# Nanobody substitutions against a MerR HTH family regulatory protein

The target is a MerR HTH family regulatory protein from Actinomycetes, or possibly one domain of it.

Target sequence: MKRSLLTAEEQTVRAALTTVEDVERVVLGMTQRDAKTRESRDLLCSVIDRTLKATPPVRPAVAARVLGLTEKTVRHWAKEGVLTLKQATPDSPKRLDPERLHEVLHLVRDLRAAGQTRGLLDEVWRRLNDQALLDREDLQESLAQMRRGEGAVLVARDDA

Starting nanobody, numbered sequentially along the chain: QVQLVESGGGVVQTGDSLMLSCTVSGHITSGAAVGWFRQTPRKQREFVAAIKPKFGSTIYGNSVKGRFTVSRDNAKNMVYLRMNSLKPEDTAVYFCAVNQGSLPSRYDPEQYDYWGQGTQVTVSS

The two are predicted to dock like this:
Amino acid sequence: MKRSLLTAEEQTVRAALTTVEDVERVVLGMTQRDAKTRESRDLLCSVIDRTLKATPPVRPAVAARVLGLTEKTVRHWAKEGVLTLKQATPDSPKRLDPERLHEVLHLVRDLRAAGQTRGLLDEVWRRLNDQALLDREDLQESLAQMRRGEGAVLVARDDA
Amino acid sequence: QVQLVESGGGVVQTGDSLMLSCTVSGHITSGAAVGWFRQTPRKQREFVAAIKPKFGSTIYGNSVKGRFTVSRDNAKNMVYLRMNSLKPEDTAVYFCAVNQGSLPSRYDPEQYDYWGQGTQVTVSS
Repeated sequence: MKRSLLTAEEQTVRAALTTVEDVERVVLGMTQRDAKTRESRDLLCSVIDRTLKATPPVRPAVAARVLGLTEKTVRHWAKEGVLTLKQATPDSPKRLDPERLHEVLHLVRDLRAAGQTRGLLDEVWRRLNDQALLDREDLQESLAQMRRGEGAVLVARDDA
Repeated sequence: QVQLVESGGGVVQTGDSLMLSCTVSGHITSGAAVGWFRQTPRKQREFVAAIKPKFGSTIYGNSVKGRFTVSRDNAKNMVYLRMNSLKPEDTAVYFCAVNQGSLPSRYDPEQYDYWGQGTQVTVSS
């Protein structure tokens, strides 16, 4: 009984996140800056926003299954501020904001695909704040060269 | 659909502080970022700072880190840029802008769809 309910909740959350990801993929391909394209991006972003807002706050056990982490790790990430708690009162059950969960899932997936297995918390945190990219001086010069049509393949440098 | 109005610009002296305000009208998504950019006549638009108003997370450009602070007042639909220890090189037209959260970078001006008209900040020697 408990296992079946948890699986159904996981499936509901995954369906919402998959819908959001599909729309995000379309939006990422819409790079034109004219008014028609901007209006279309706004509409699709509104679909993303409504889909995530319609998703109930997520139990830590469900978030753990979605992220492929332990429930202990999920609770630790919430305490550190990487995941956002949604509680009506201090004694309410701890739930997680699905919008933040979605951001974190993207980062965890990308880091795992790149082979990152240690320091995942710190790297997710740094990416949520874009800090690693802004701290790279060599990347800033490469981006300037690309704007001038002198581009090279960008290689992100690991921060120590 | 989204409108942005900056205010608070002016002429100040080196070392002074100044606070800019950005009024955000219209609907922004929960994942949206409000960014501050600055422009001088002969240089490309430079990223200054950004905030995601729902969550309060902030990022800063390297040239302003430690001196500038971005904050928000969601009840008033406002975002602020507090600029301390101003230098002549901070002289620019400052713009606020909105990225509805669909595009991944908060520091790239090309990922912002809506822009204000700008406010001039001039820092005298």

All structures and changes in binding described here are computed predictions, not laboratory measurements.

## S102F/S105P

Both substitutions are in CDR3 of the starting nanobody, the initial reference. S102 rests against target V27, and S105 has no stable contact. Predicted affinity rises, and this mutant becomes the reference.

In a shifted pose, F102 lies against target I48, D49 and L52, and binder L103 gains contact with target H106. A phenyl ring can cover this partly hydrophobic helical surface far more fully than serine, which plausibly explains the gain. P105 makes no lasting contact but may help by stiffening the loop.

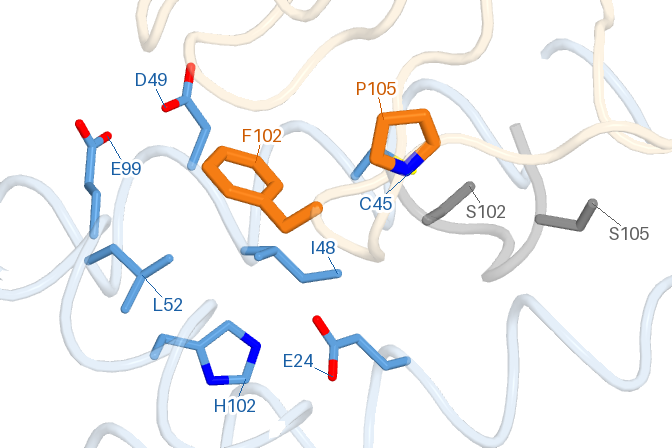
S102F/S105P near target I48, D49 and L52, with old side chains in gray, new ones in orange and target residues in blue. These views use one predicted model apiece and draw its polar contacts as dashes; a bond that most other predictions lack is treated as absent in the text.

## S30N/K52Y

In the reference, CDR1 residue S30 hydrogen bonds to target K53, and CDR2 residue K52 forms a salt bridge with target E103. The calculation strongly disfavors the pair.

No reliable pose emerges, so the new contacts are unknown. Replacing lysine with a bulky, neutral ring removes the charge partner of E103, a likely cost, though S30N may share the blame.

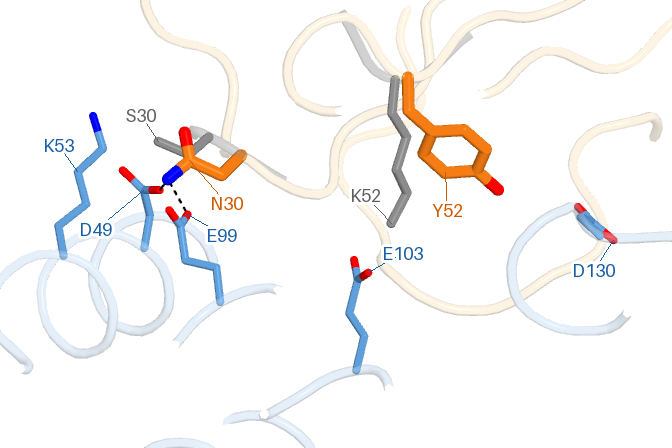
S30N/K52Y with target D49, K53, E99 and E103.

## F55P/R106Y

F55 in CDR2 lies against target E99 and R100, while R106 in CDR3 has no persistent contact in the reference. This mutant is predicted to impair binding severely.

It cannot be placed on the target with confidence. Proline removes a broad packing surface and restricts the CDR2 backbone, making F55P the more obvious suspect, but neither substitution is tested alone.

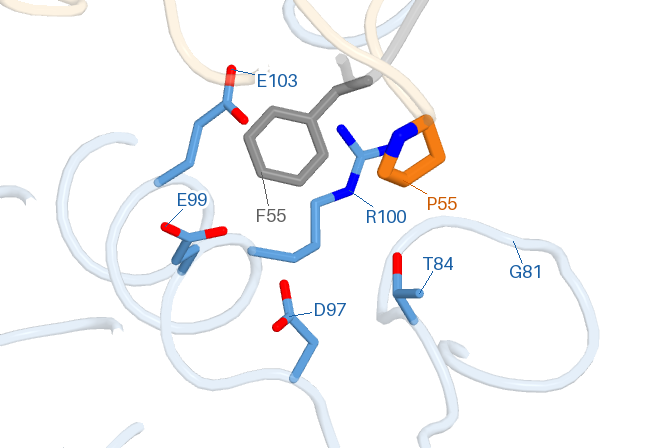
F55P with target T84, D97, E99 and R100.

## T58S/D113A

T58 in CDR2 only grazes target residues L128 through Q131. D113 in CDR3 forms salt bridges with target R33 and R41 and rests on R38, though it also sits near the like-charged D42. The predicted effect is negative.

S58 brushes target R127, and A113 contacts Q32 and R38. As the pose moves, binder N99 hydrogen bonds to target R41 and binder Q111 makes a backbone hydrogen bond to Q32. These additions probably cannot make up for losing a carboxylate among the target's arginines.

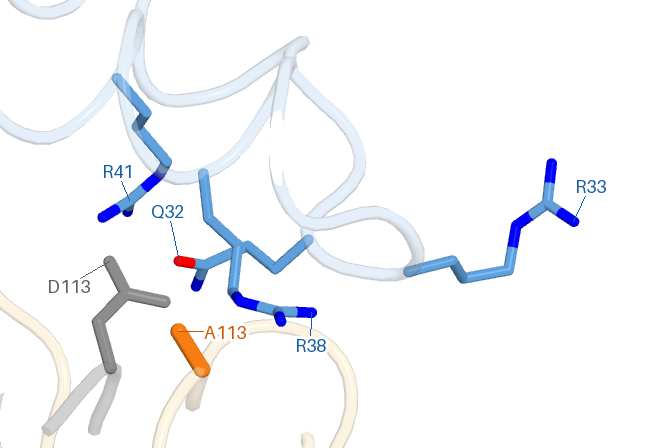
D113A with target Q32, R33, R38 and R41.

## Y107K

Y107 in CDR3 makes only glancing contact with target L133 and L134. Predicted affinity is essentially unchanged, and the reference stays.

K107 finds no regular partner, consistent with a peripheral position. The mutant does adopt a different pose, so a similar outcome need not mean the same interface.

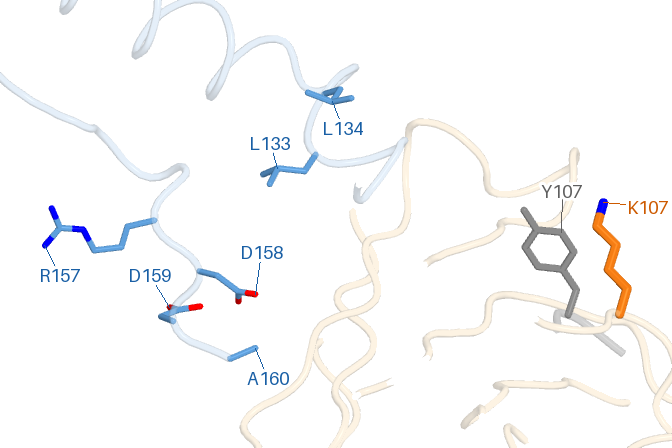
Y107K with target L133, L134 and R157 through A160.

## S30L/S57I

S30 hydrogen bonds to target K53. S57 in CDR2 sits against target L128 and hydrogen bonds to its backbone. With both replaced, predicted affinity falls sharply.

The mutant has no dependable pose. Each substitution trades a small hydroxyl side chain for a larger hydrocarbon, so lost hydrogen bonds or crowding could be responsible, at either site or both.

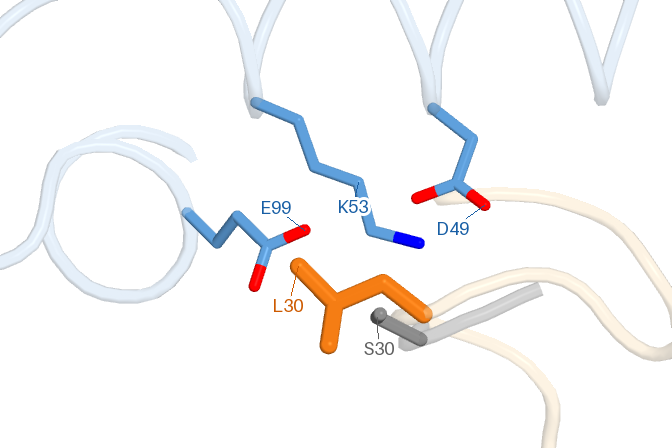
S30L with target D49, K53 and E99.

## A33T/S57N

A33 in CDR1 has no consistent target contact, and S57 again starts from its packing and hydrogen bond with target L128. The calculation favors this mutant, which takes over as the reference.

The pose adjusts, and N57 hydrogen bonds to target R100 and E103. An amide can both donate and accept hydrogen bonds, which suits these oppositely charged neighbors. That is the visible explanation, although T33, still without a steady contact, could contribute indirectly.

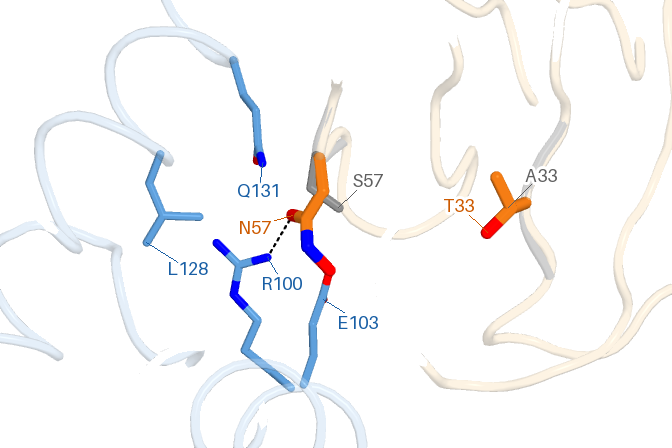
A33T/S57N with target R100, E103, L128 and Q131.

## S30D

In the current reference, S30 only skims target D49, K53 and E99. The predicted effect is neutral, and the substitution is not kept.

After a shift in pose, D30 forms a salt bridge with K53, makes a backbone hydrogen bond to D49 and presses against E99. Its negative charge is also close to those of D49 and E99, so attraction and repulsion may roughly cancel.

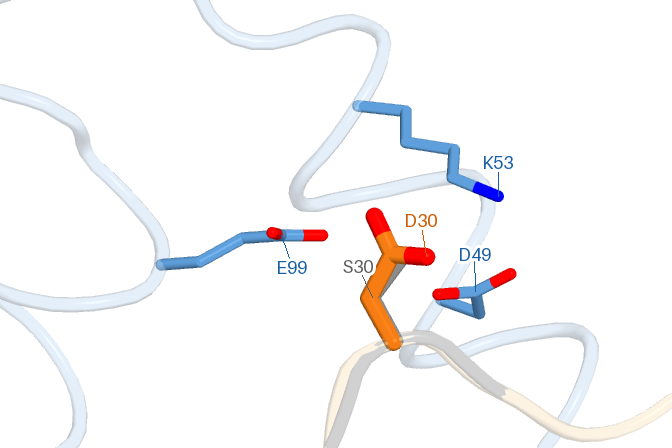
S30D with target D49, K53 and E99.

## P104S/Y114S

In CDR3, P104 lightly touches target L107, while Y114 lies against target R38 and D42 and hydrogen bonds to D42. The calculation shows no real preference, so the reference is retained.

S114 loses its hold on the target, and the salt bridge from binder D113 to target R33 disappears. In the shifted pose, however, binder S104 and N99 hydrogen bond to target R41, F102 meets target H102, and L103 makes a backbone hydrogen bond to target E24. These gains may offset the losses, so Y114S alone is not necessarily harmless.

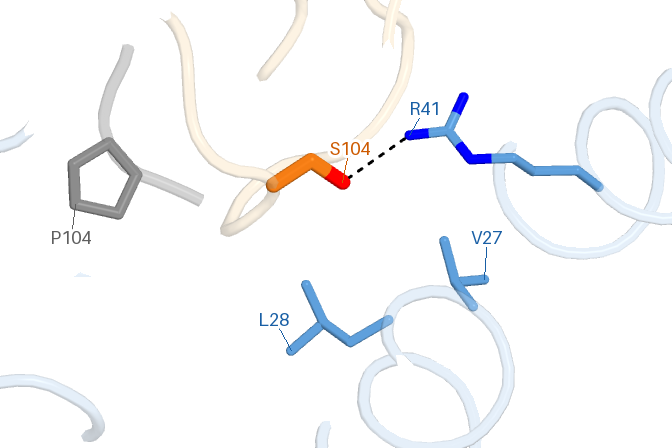
P104S with target V27, L28 and R41.

## F102L/Y112R

F102 covers target I48, D49 and L52, whereas Y112, also in CDR3, has only marginal contact with target R33. The predicted effect is strongly negative.

No convincing pose is found. Leucine may cover the helical patch less well than phenylalanine, and R112 could bring positive charge near R33. Either would fit the outcome.

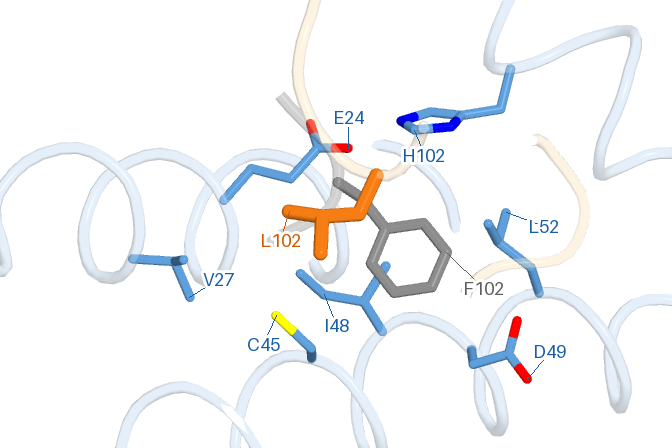
F102L with target C45, I48, D49 and L52.

## N57I/Q100N

N57 hydrogen bonds to target R100 and E103, and Q100 in CDR3 rests on target C45. This combination is disfavored by the calculation.

The pose shifts, with I57 lying against target E103 and L128 but lacking the amide's hydrogen bonds. N100 keeps the C45 contact and adds a hydrogen bond to target D42. The loss of polar bonding at position 57 seems the likelier cause, though it is not isolated.

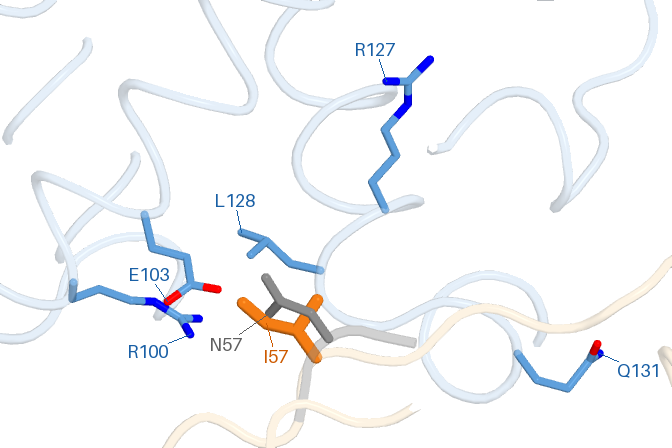
N57I with target R100, E103 and L128.

## Y114E

This substitution removes the ring that lies on target R38 and D42, along with its hydrogen bond to D42. Predicted affinity falls steeply.

The mutant yields no trustworthy pose. Since P104S/Y114S tolerates losing the ring, the added charge is the more likely problem: glutamate would sit near target D42 and directly beside the binder's own D113.

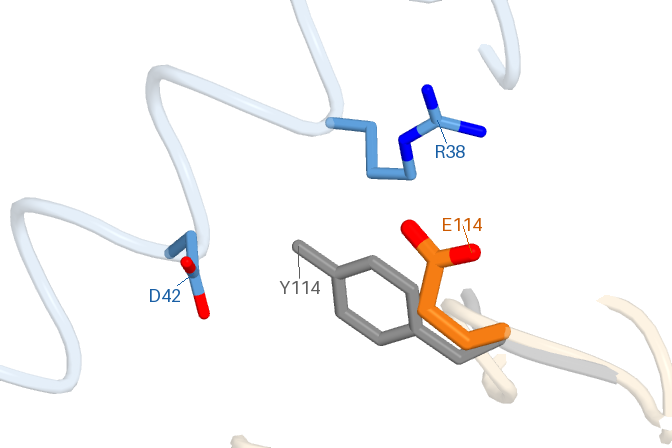
Y114E with target R38 and D42.

## G56P/D113K

G56 in CDR2 has no regular target contact, while D113 pairs with target R33 and R41 and leans on R38. The mutant is predicted to impair binding greatly.

Its placement is too uncertain to assign contacts. Lysine would face a cluster of arginines, turning attraction into repulsion, in keeping with the setback for T58S/D113A. Proline in place of a flexible glycine could also distort CDR2.

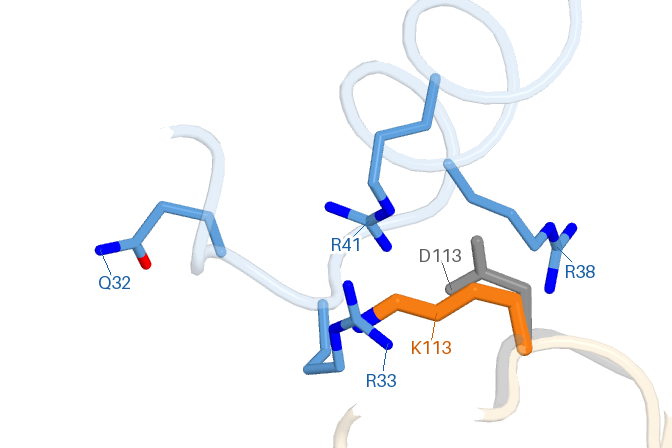
D113K with target R33, R38 and R41.

## K54H

K54 in CDR2 forms a salt bridge with target E99. Predicted affinity holds about level, and K54 stays in the reference.

H54 hardly reaches E99, and binder L103 loses target H106 as the pose moves. In exchange, binder T58 and I59 engage target N129 through a backbone hydrogen bond and packing, respectively, and P104 meets target L128. This rearrangement may compensate for the missing salt bridge.

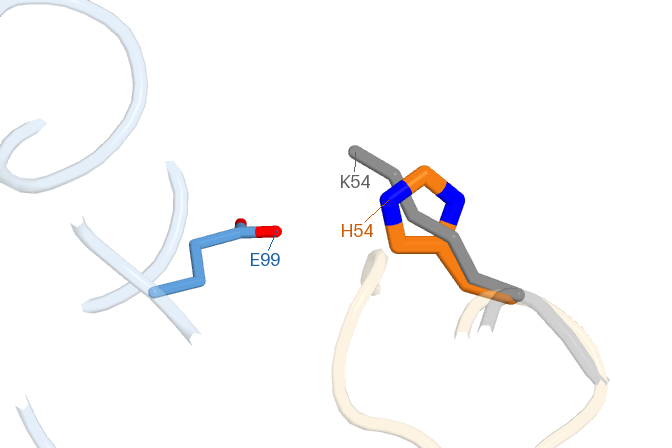
K54H with target E99.

## S30N/L103H

S30 has faint contacts with target D49, K53 and E99, and L103 in CDR3 sits against target H106. Together the substitutions are predicted to impair binding.

In a shifted pose, N30 packs against D49, makes a backbone hydrogen bond to it and also hydrogen bonds to E99. H103 still touches H106. These contacts do not explain the decline, although polar histidine may suit this spot less well than leucine.

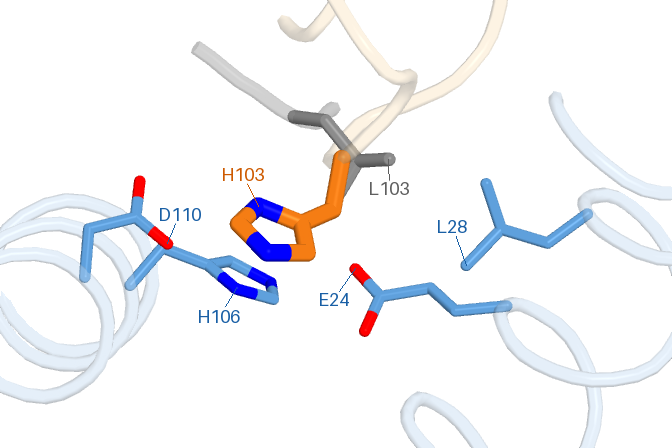
L103H with target E24, L28 and H106.

## N57Y/Y114F

N57 hydrogen bonds to target R100 and E103, while Y114 combines packing on target R38 and D42 with a hydrogen bond to D42. Predicted affinity falls.

The pose moves, and Y57 contacts target E103 and L128, keeping a hydrogen bond to E103 but not to R100. F114 preserves the packing but lacks the hydroxyl that bonds to D42. Polar bonding is lost at both sites, and either loss could account for the result.

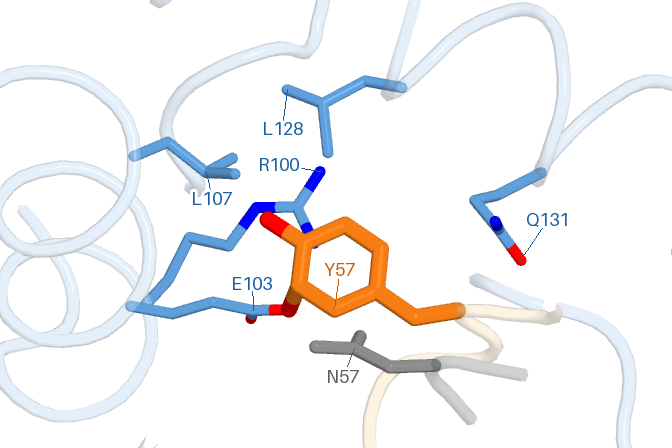
N57Y with target R100, E103 and L128.

## T58S

T58 in CDR2 has no sustained target contact in the current reference. The substitution is predicted to improve binding, and the mutant becomes the reference.

With a shift in pose, the backbone of S58 hydrogen bonds to the backbone of target D130, and binder L103 gains contact with target E24. Removing threonine's methyl group may let the two backbones approach more closely. The result also points to D113A as the liability in T58S/D113A, although that mutant has a different background.

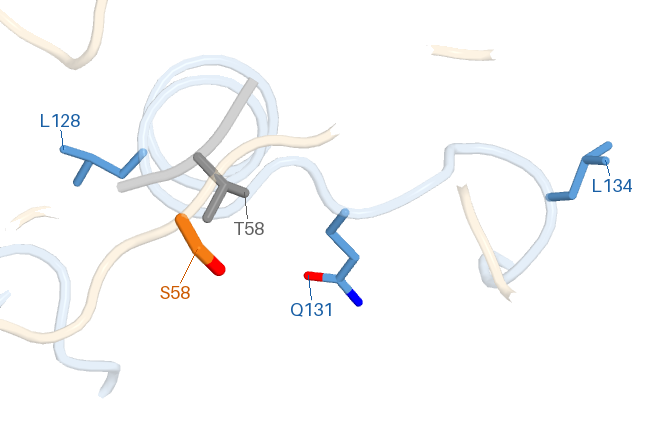
T58S with target L128, Q131 and L134.

## The best design

The best design carries A33T/S57N/T58S/S102F/S105P. Its predicted affinity is far above that of the starting nanobody, and its interface is modelled with confidence.

Final sequence: QVQLVESGGGVVQTGDSLMLSCTVSGHITSGATVGWFRQTPRKQREFVAAIKPKFGNSIYGNSVKGRFTVSRDNAKNMVYLRMNSLKPEDTAVYFCAVNQGFLPPRYDPEQYDYWGQGTQVTVSS

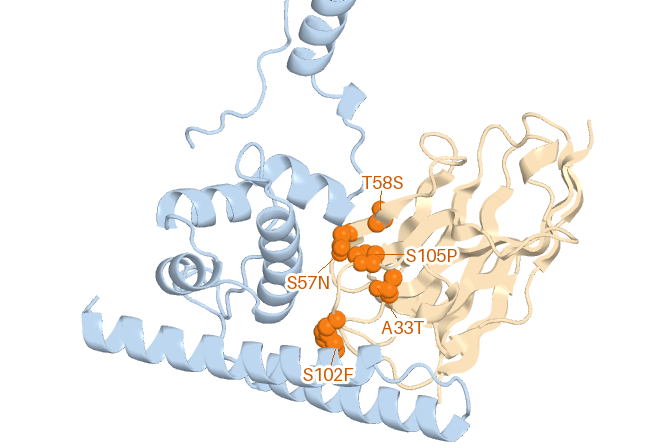
The final complex, with the target in pale blue, the binder in pale orange and side chains that differ from the start as orange spheres.

## What the predictions favor against this target

In CDR3, the predictions favor hydrophobic side chains against the target's helices: an aromatic F102 on I48, D49, L52 and E99, and L103 on E24, L28 and H106. They also favor an acidic residue at binder position 113, by target R38 and R41. Y114 fits against target R38 and D42, though it can be lost when other contacts compensate.

In CDR2, the favored arrangement keeps K52 by target E103 and the F55 ring against target T84, D97, E99 and R100. An amide at position 57 links target R100 and E103, and a small S58 accompanies backbone bonding to target D130, which binder I59, Y60 and K65 also engage. In CDR1, a small polar S30 suits target D49 and E99. Binder positions 54 and 107 tolerate the substitutions tried.

The clearest feature to avoid is negative charge at binder position 114. The predictions also argue against removing or reversing the charge at 113, placing large hydrophobic residues at 30 or 57, and introducing proline at 55 or 56, but these cautions come from paired substitutions and are less certain.